Side-chain preferences of a minibinder against a YlxP-like protein

The target is a YlxP-like protein from Chloroflexota, and the sequence used may represent one domain of it. The site lies mainly across its β-strands and adjoining loops.

Target sequence: MFVATCVITLELEGVRSLKEKRSIVKSVITRLQREFNLSVAEVDRQDAWGTAVIGLAAVGNDKAHLHRLLEKSVAWVESQRPDAPIADYSIEFL

Starting binder, 71 residues: QSVLDLENFKSEEAMFEFIAQIAAKIIPFDPEFAERVVRRLLAQKYADDPEFEEYVKAVLARARELAEERQ

A model of the two together, with the target as the first chain:
């Protein structure tokens, strides 16, 4: 059994308030949890409203499957939220 | 080497809840592995904390609760 993690950094161009940032981030988190059955956490430690960091985790018995699942999740976020482009992401196994 | 950057969480409680959610997915299949994962993640920040074992216990108790709930 394996645990894979992914960290996604989003660019929130045009965001003008912490309230708007929280709304976008919550939407992304909720959709990821629902669509992919992932453990998802928001990050809200930026002083600027232009970025958000989201942590994902998946558990399974096949490393290749987990890697593909997380890659699909990243691609899905990119396709669903063109207003919050992905600046960077990384995938690691525990 | 980091699997997660735990300093980015809004609070200690939020971080513990996230770790518990991961462990809850493991407990039905391999509870010993679930404990190792919890210890590894908590050790990133709390390895030298005198209450480290209390944090591990609390997170695993929460993980067990989550594993028993249907989502």
């Amino acid at each position: 059994m394996f645990v894979a993690t992914c960290v996604i950094t989003l660019e929130l161009e045009g965001v003008r308030s912490l309230k708007e940032k929280r709304s976008i981030v919550k939407s992304v988190i909720t959709r990821l949890q629902r669509e992919f059955n992932l453990s998802v956490a928001e990050v809200d430690r930026q002083d600027a409203w232009g970025t958000a960091v989201i942590g994902l985790a998946a558990v399974g018995n096949d490393k290749a499957h987990l890697h593909r699942l997380l890659e699909k999740s990243v691609a899905w976020v990119e396709s669903q939220r063109p207003d919050a482009p992905i600046a960077d992401y990384s995938i690691e196994f525990l | 080497q980091s699997v997660l950057d735990l300093e980015n969480f809004k609070s200690e409680e939020a971080m513990f809840e996230f770790i518990a959610q991961i462990a809850a997915k493991i407990i039905p299949f391999d509870p010993e592995f679930a404990e190792r994962v919890v210890r590894r993640l908590l050790a990133q920040k709390y390895a030298d904390d005198p209450e480290f074992e209390e944090y591990v216990k609390a997170v695993l108790a929460r993980a067990r609760e989550l594993a028993e709930e249907r989502q």

All structures and binding effects described here are computed, and none is measured. Each mutant is made from the running best and compared with it. Mutations are always in the binder.

The first mutant changes Lys10 to Met and Met15 to Leu in the starting design, which has no reliable pose from which to read contacts. The pair is predicted to strengthen binding and becomes the running best. Leu15, in the second helix, rests against target Val43, while Met10, in the preceding loop, makes no lasting contact. A better hydrophobic fit is plausible, but the two effects cannot be separated.

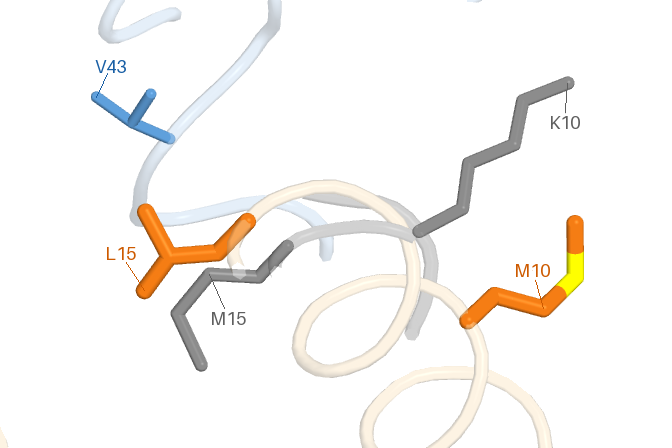
Lys10 to Met and Met15 to Leu near target Val43, with old side chains in gray, new ones in orange and target residues in blue. In every panel, a dashed line is a polar contact in that particular model; the discussion ignores those that don't recur across predictions.

Next, Leu6 changes to Val, Leu15 to Val and Phe29 to Tyr. Leu6 has no stable contact, Leu15 touches target Val43, and Phe29 touches target Met1. This mutant is predicted to be beneficial and is carried forward. The new residues keep the same partners, so the contacts leave the gain unexplained.

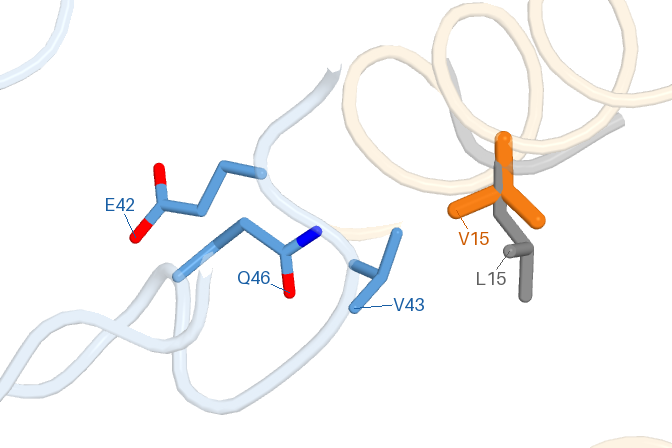
Leu15 to Val, with target Glu42, Val43 and Gln46.

Ala47, a loop residue off the interface, is changed to Lys. The mutation is predicted to be neutral and is not kept. Lys47 also stays clear of the target, so its charge probably finds no partner.

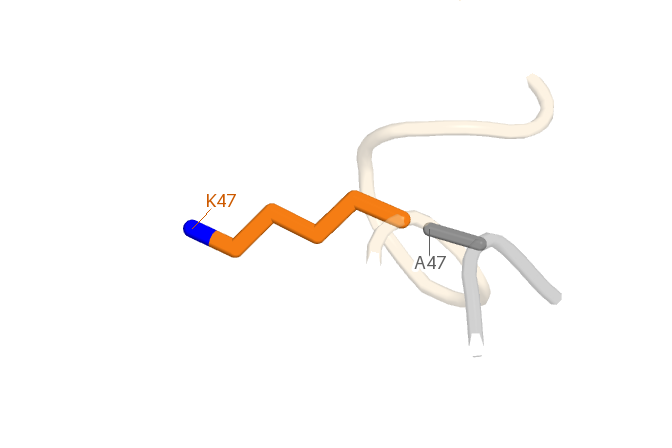
Ala47 to Lys, with no target residue near enough to draw.

Another mutant combines Ser11 to Asp, Val15 to Lys and Pro28 to Ala. Ser11 lies against target Gln46 and Val15 against target Val43, while Pro28 has no regular partner. The combination is predicted to be highly damaging and is discarded. No reliable pose remains. A charged lysine beside the nonpolar target Val43 may be costly, although either other mutation could contribute.

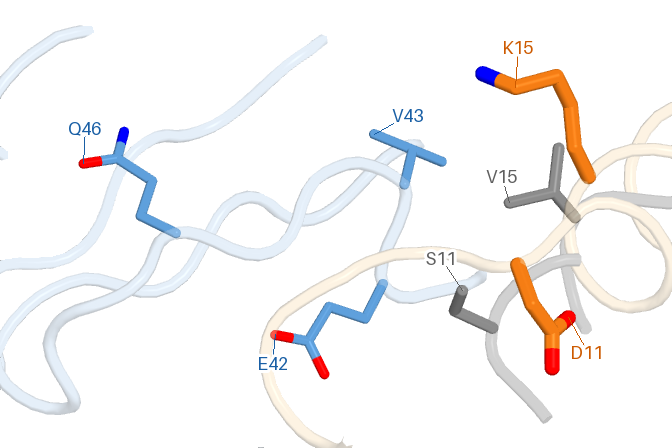
Val15 to Lys and Ser11 to Asp, with target Glu42, Val43 and Gln46.

Ile27, in the second helix and without steady target contact, is shortened to Val. This is predicted to be tolerated, and the running best stands. Val27 is equally uninvolved, and a new hydrogen bond from binder Ser11 to target Gln46 brings no evident benefit.

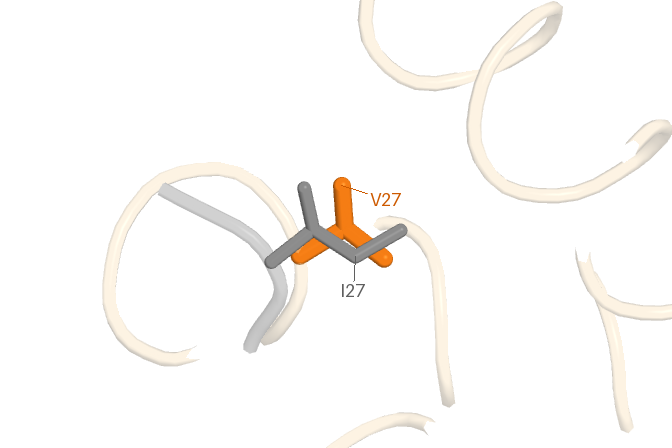
Ile27 to Val, with no target residue within drawing range.

Glu7 to Leu, Met10 to Ile and Val15 to Leu are then made together. Glu7 forms a salt bridge with target Arg22, Met10 has no persistent contact, and Val15 touches target Val43. The set is predicted to boost binding and is adopted. The pose shifts: Ile10 takes over at target Val43, and neither Leu7 nor Leu15 holds a contact. Binder Gln1 and Ser2 gain hydrogen bonds to target Ser90 and Glu92, and binder Val3 meets target Thr5. The new seating may outweigh the loss of the salt bridge and some packing by the second helix.

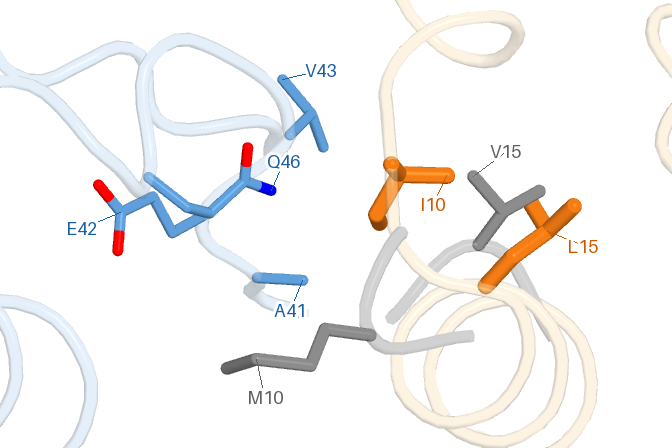
Met10 to Ile and Val15 to Leu, with target Ala41, Glu42, Val43 and Gln46.

Ile10, now against target Val43, is changed to His. The exchange is predicted to be neutral and is not retained. His10 touches target Gln46 and hydrogen bonds to target Asp47, while binder Leu7 and Asn8 engage target Val43. Binder Ser2 and Phe9 lose contacts, so gains and losses may cancel.

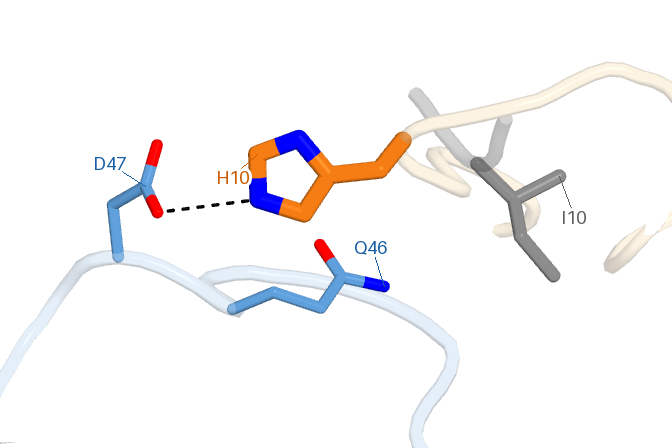
Ile10 to His, with target Gln46 and Asp47.

The next mutant carries Leu7 to Ala, Phe18 to Val and Gln21 to Met. Leu7 has no steady partner, Phe18 covers target Ser39, Val40, Ala41, Gly55 and Leu56, and Gln21 hydrogen bonds to the backbone of target Val40. These mutations are predicted to weaken binding greatly and are dropped. The binder has no dependable pose. Valine probably cannot fill the space that small target residues leave for a ring, and methionine lacks glutamine's hydrogen-bonding amide, but neither effect is isolated.

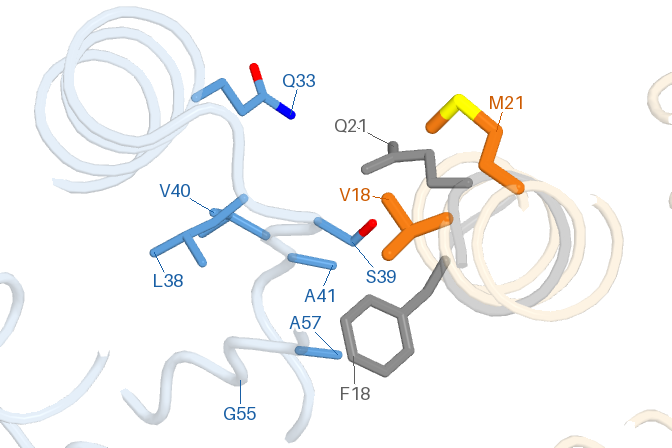
Phe18 to Val and Gln21 to Met, with target residues including Ser39, Val40, Ala41 and Gly55.

Val3, in the first helix, lies on target Thr5 and Val7 and is changed to Phe. The mutation is predicted to be advantageous and joins the running best. Phe3 keeps the same partners, and its ring probably covers them more fully. The gain comes despite the loss of the hydrogen bonds to target Ser90 and Glu92.

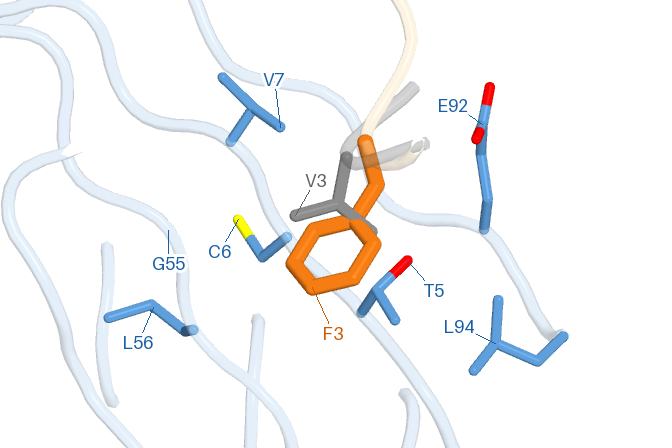
Val3 to Phe, with target residues including Thr5, Val7, Glu92 and Leu94.

In the second helix, Ile22 changes to Trp, Lys25 to Ser and Ile26 to Tyr. Ile22 touches target Ala57 and has a backbone hydrogen bond with target Ser39. Lys25 hydrogen bonds to target Asn37 and lies along Leu38, Ser39 and Val59, while Ile26 touches target Met1 and Val59. The mutant is predicted to be severely deleterious and is set aside. No credible pose is found. The large rings may crowd the interface, and serine is probably too short to replace lysine.

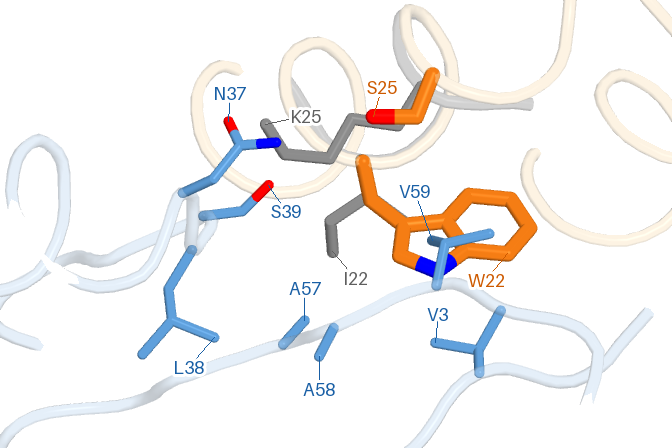
Ile22 to Trp and Lys25 to Ser, with target residues including Asn37, Ser39, Ala57 and Val59.

Ile10, still against target Val43, is changed back to Met. This is predicted to strengthen binding and gives a new running best. Met10 touches the same residue, so the contacts offer no explanation, though a flexible, unbranched chain may settle there more easily.

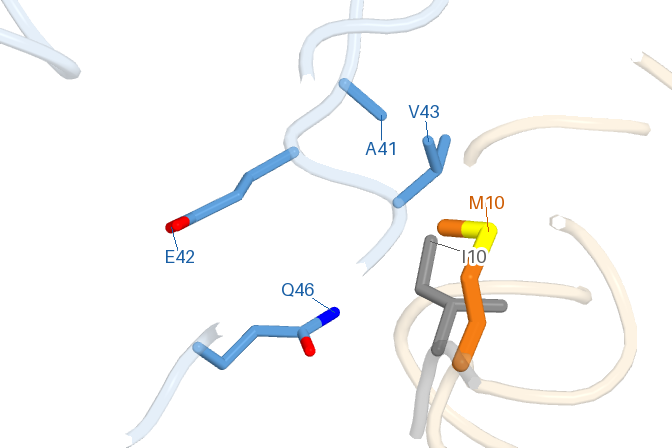
Ile10 to Met, with target Ala41, Glu42, Val43 and Gln46.

A further mutant combines Leu4 to Asp, Phe18 to Pro and Gln21 to Met. Leu4 touches target Leu94, Phe18 spans target Ser39 to Ala41 and Gly55, and Gln21 has a backbone hydrogen bond with target Ser39. Together they are predicted to diminish binding sharply and are not kept. The pose becomes undefined. Aspartate puts charge at a hydrophobic contact, and proline removes the ring and may distort the helix. Since Gln21 again changes alongside Phe18, their roles remain entangled.

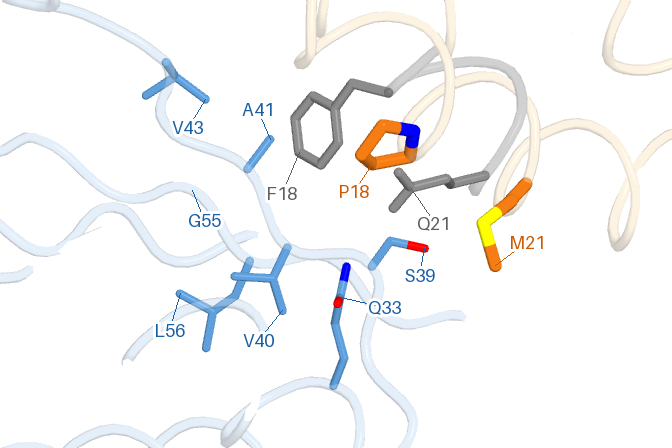
Phe18 to Pro and Gln21 to Met, with target residues including Ser39, Val40, Ala41 and Gly55.

Gln1 to Arg is paired with Phe33 to Asp. Gln1 hydrogen bonds to target Asp44, and Phe33, in the third helix, touches target Met1 and Val3. The pair is predicted to be tolerated, leaving the running best unchanged. Arg1 forms a salt bridge with target Asp44 and also reaches Val7 and Ser90, whereas Asp33 keeps only target Met1. A gain at one position may mask a loss at the other.

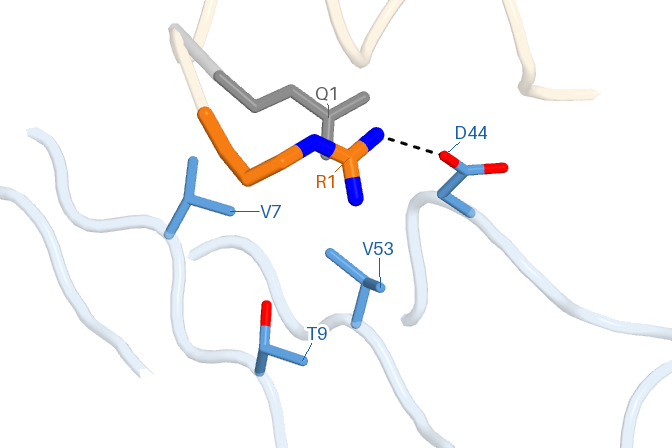
Gln1 to Arg, with target Val7, Thr9, Asp44 and Val53.

Ile22, which contacts target Ser39 and Ala57, is changed to Val. The mutation is predicted to be deleterious and is rejected. Val22 retains the backbone hydrogen bond with target Ser39 but no longer reaches Ala57, and binder Gln21 loses its own bond to that serine. Isoleucine's extra carbon probably helps seat the helix.

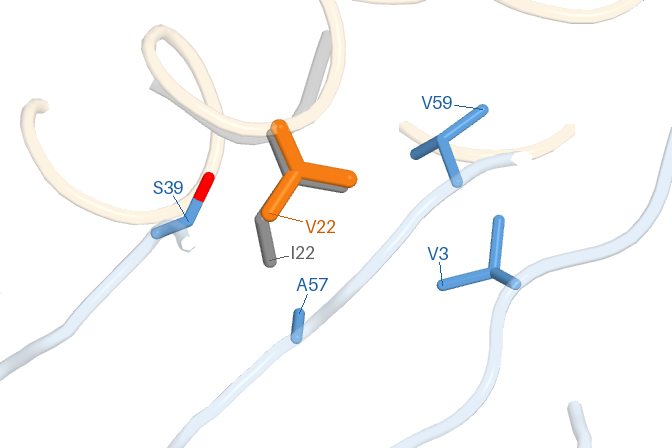
Ile22 to Val, with target Val3, Ser39, Ala57 and Val59.

Met10 to Ile is combined with Val37 to Ile. Met10 rests on target Val43, and Val37 only grazes target Val3. This mutant is predicted to weaken binding and is not adopted. Ile10 keeps its partner and Ile37 meets target Val3 and Leu94, but binder Gln21 loses its bond to target Ser39. The earlier preference for Met10 over Ile could account for the decline, so Ile37 cannot be judged alone.

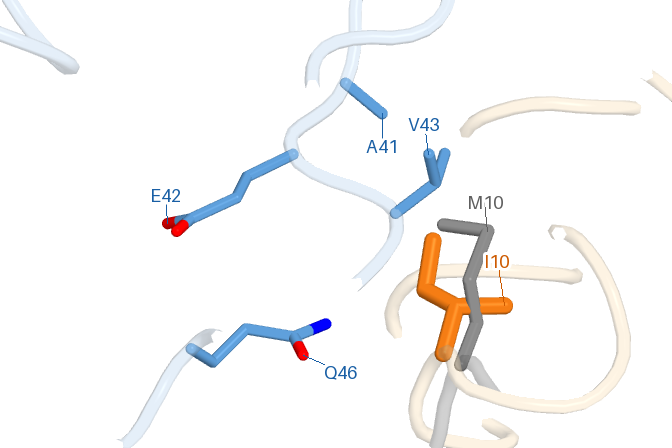
Met10 to Ile, with target Ala41, Glu42, Val43 and Gln46.

Gln21 to Asn is made with Val37 to Met and Leu41 to Trp. Gln21 bonds with target Ser39, Val37 brushes target Val3, and Leu41 touches target Leu94. The set is predicted to be strongly damaging and is discarded. Trp41 spreads over target Val3, Thr5 and Leu94, while Met37 and Asn21 make only marginal contact. Binder Ile22 loses its hydrogen bond with target Ser39, and binder Lys25 leaves target Leu38 and Ser39. The bulky tryptophan, the shorter asparagine or both may unseat the second helix.

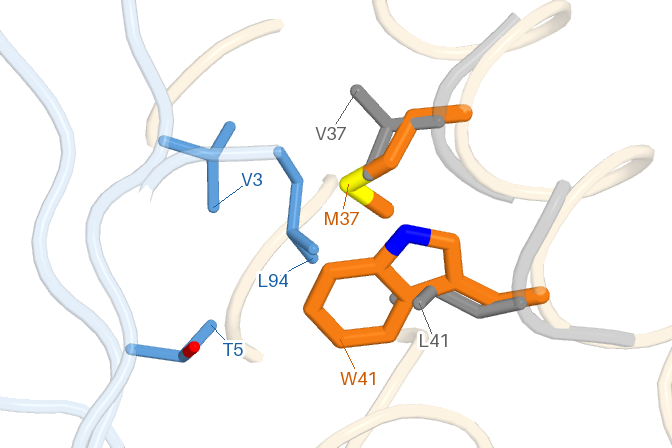
Leu41 to Trp and Val37 to Met, with target Val3, Thr5 and Leu94.

The best design overall carries Val3 to Phe, Leu6 to Val, Glu7 to Leu, Lys10 to Met, Met15 to Leu and Phe29 to Tyr. It is predicted to bind far better than the start, with a confidently modelled interface.

Final binder: QSFLDVLNFMSEEALFEFIAQIAAKIIPYDPEFAERVVRRLLAQKYADDPEFEEYVKAVLARARELAEERQ

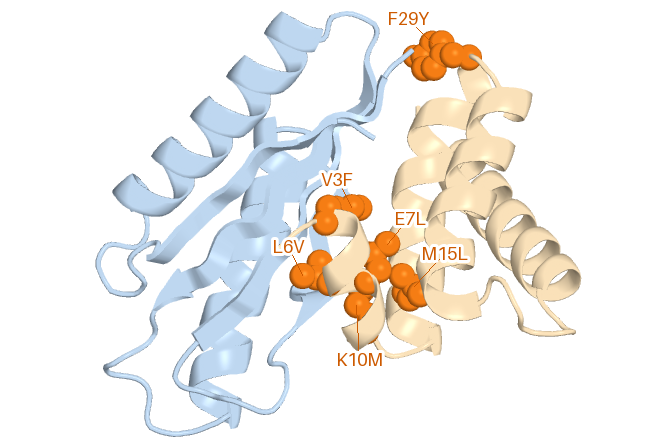
The final complex, with the target in pale blue, the binder in pale orange and side chains that differ from the start as orange spheres.

Against this target, the predictions favor well-fitted hydrophobic side chains across the strands. Single mutations support Phe over Val at binder position 3, on target Thr5 and Val7; Met over Ile at position 10, on target Val43; and Ile over Val at position 22, on target Ala57. Grouped mutations suggest, less firmly, keeping the ring of Phe18 over target Ala41 and Gly55, the polar Gln21 and long Lys25 near target Ser39 and Asn37, Ile26 on target Val59, and Leu4 and Leu41 on target Leu94. The predictions argue against mutants that shrink Phe18 or Ile22, add large rings at positions 22, 26 or 41, or put charge at position 4 or, in the earlier pose, 15. Extra contacts elsewhere appear to be a poor trade for loosening the second helix around target Ser39.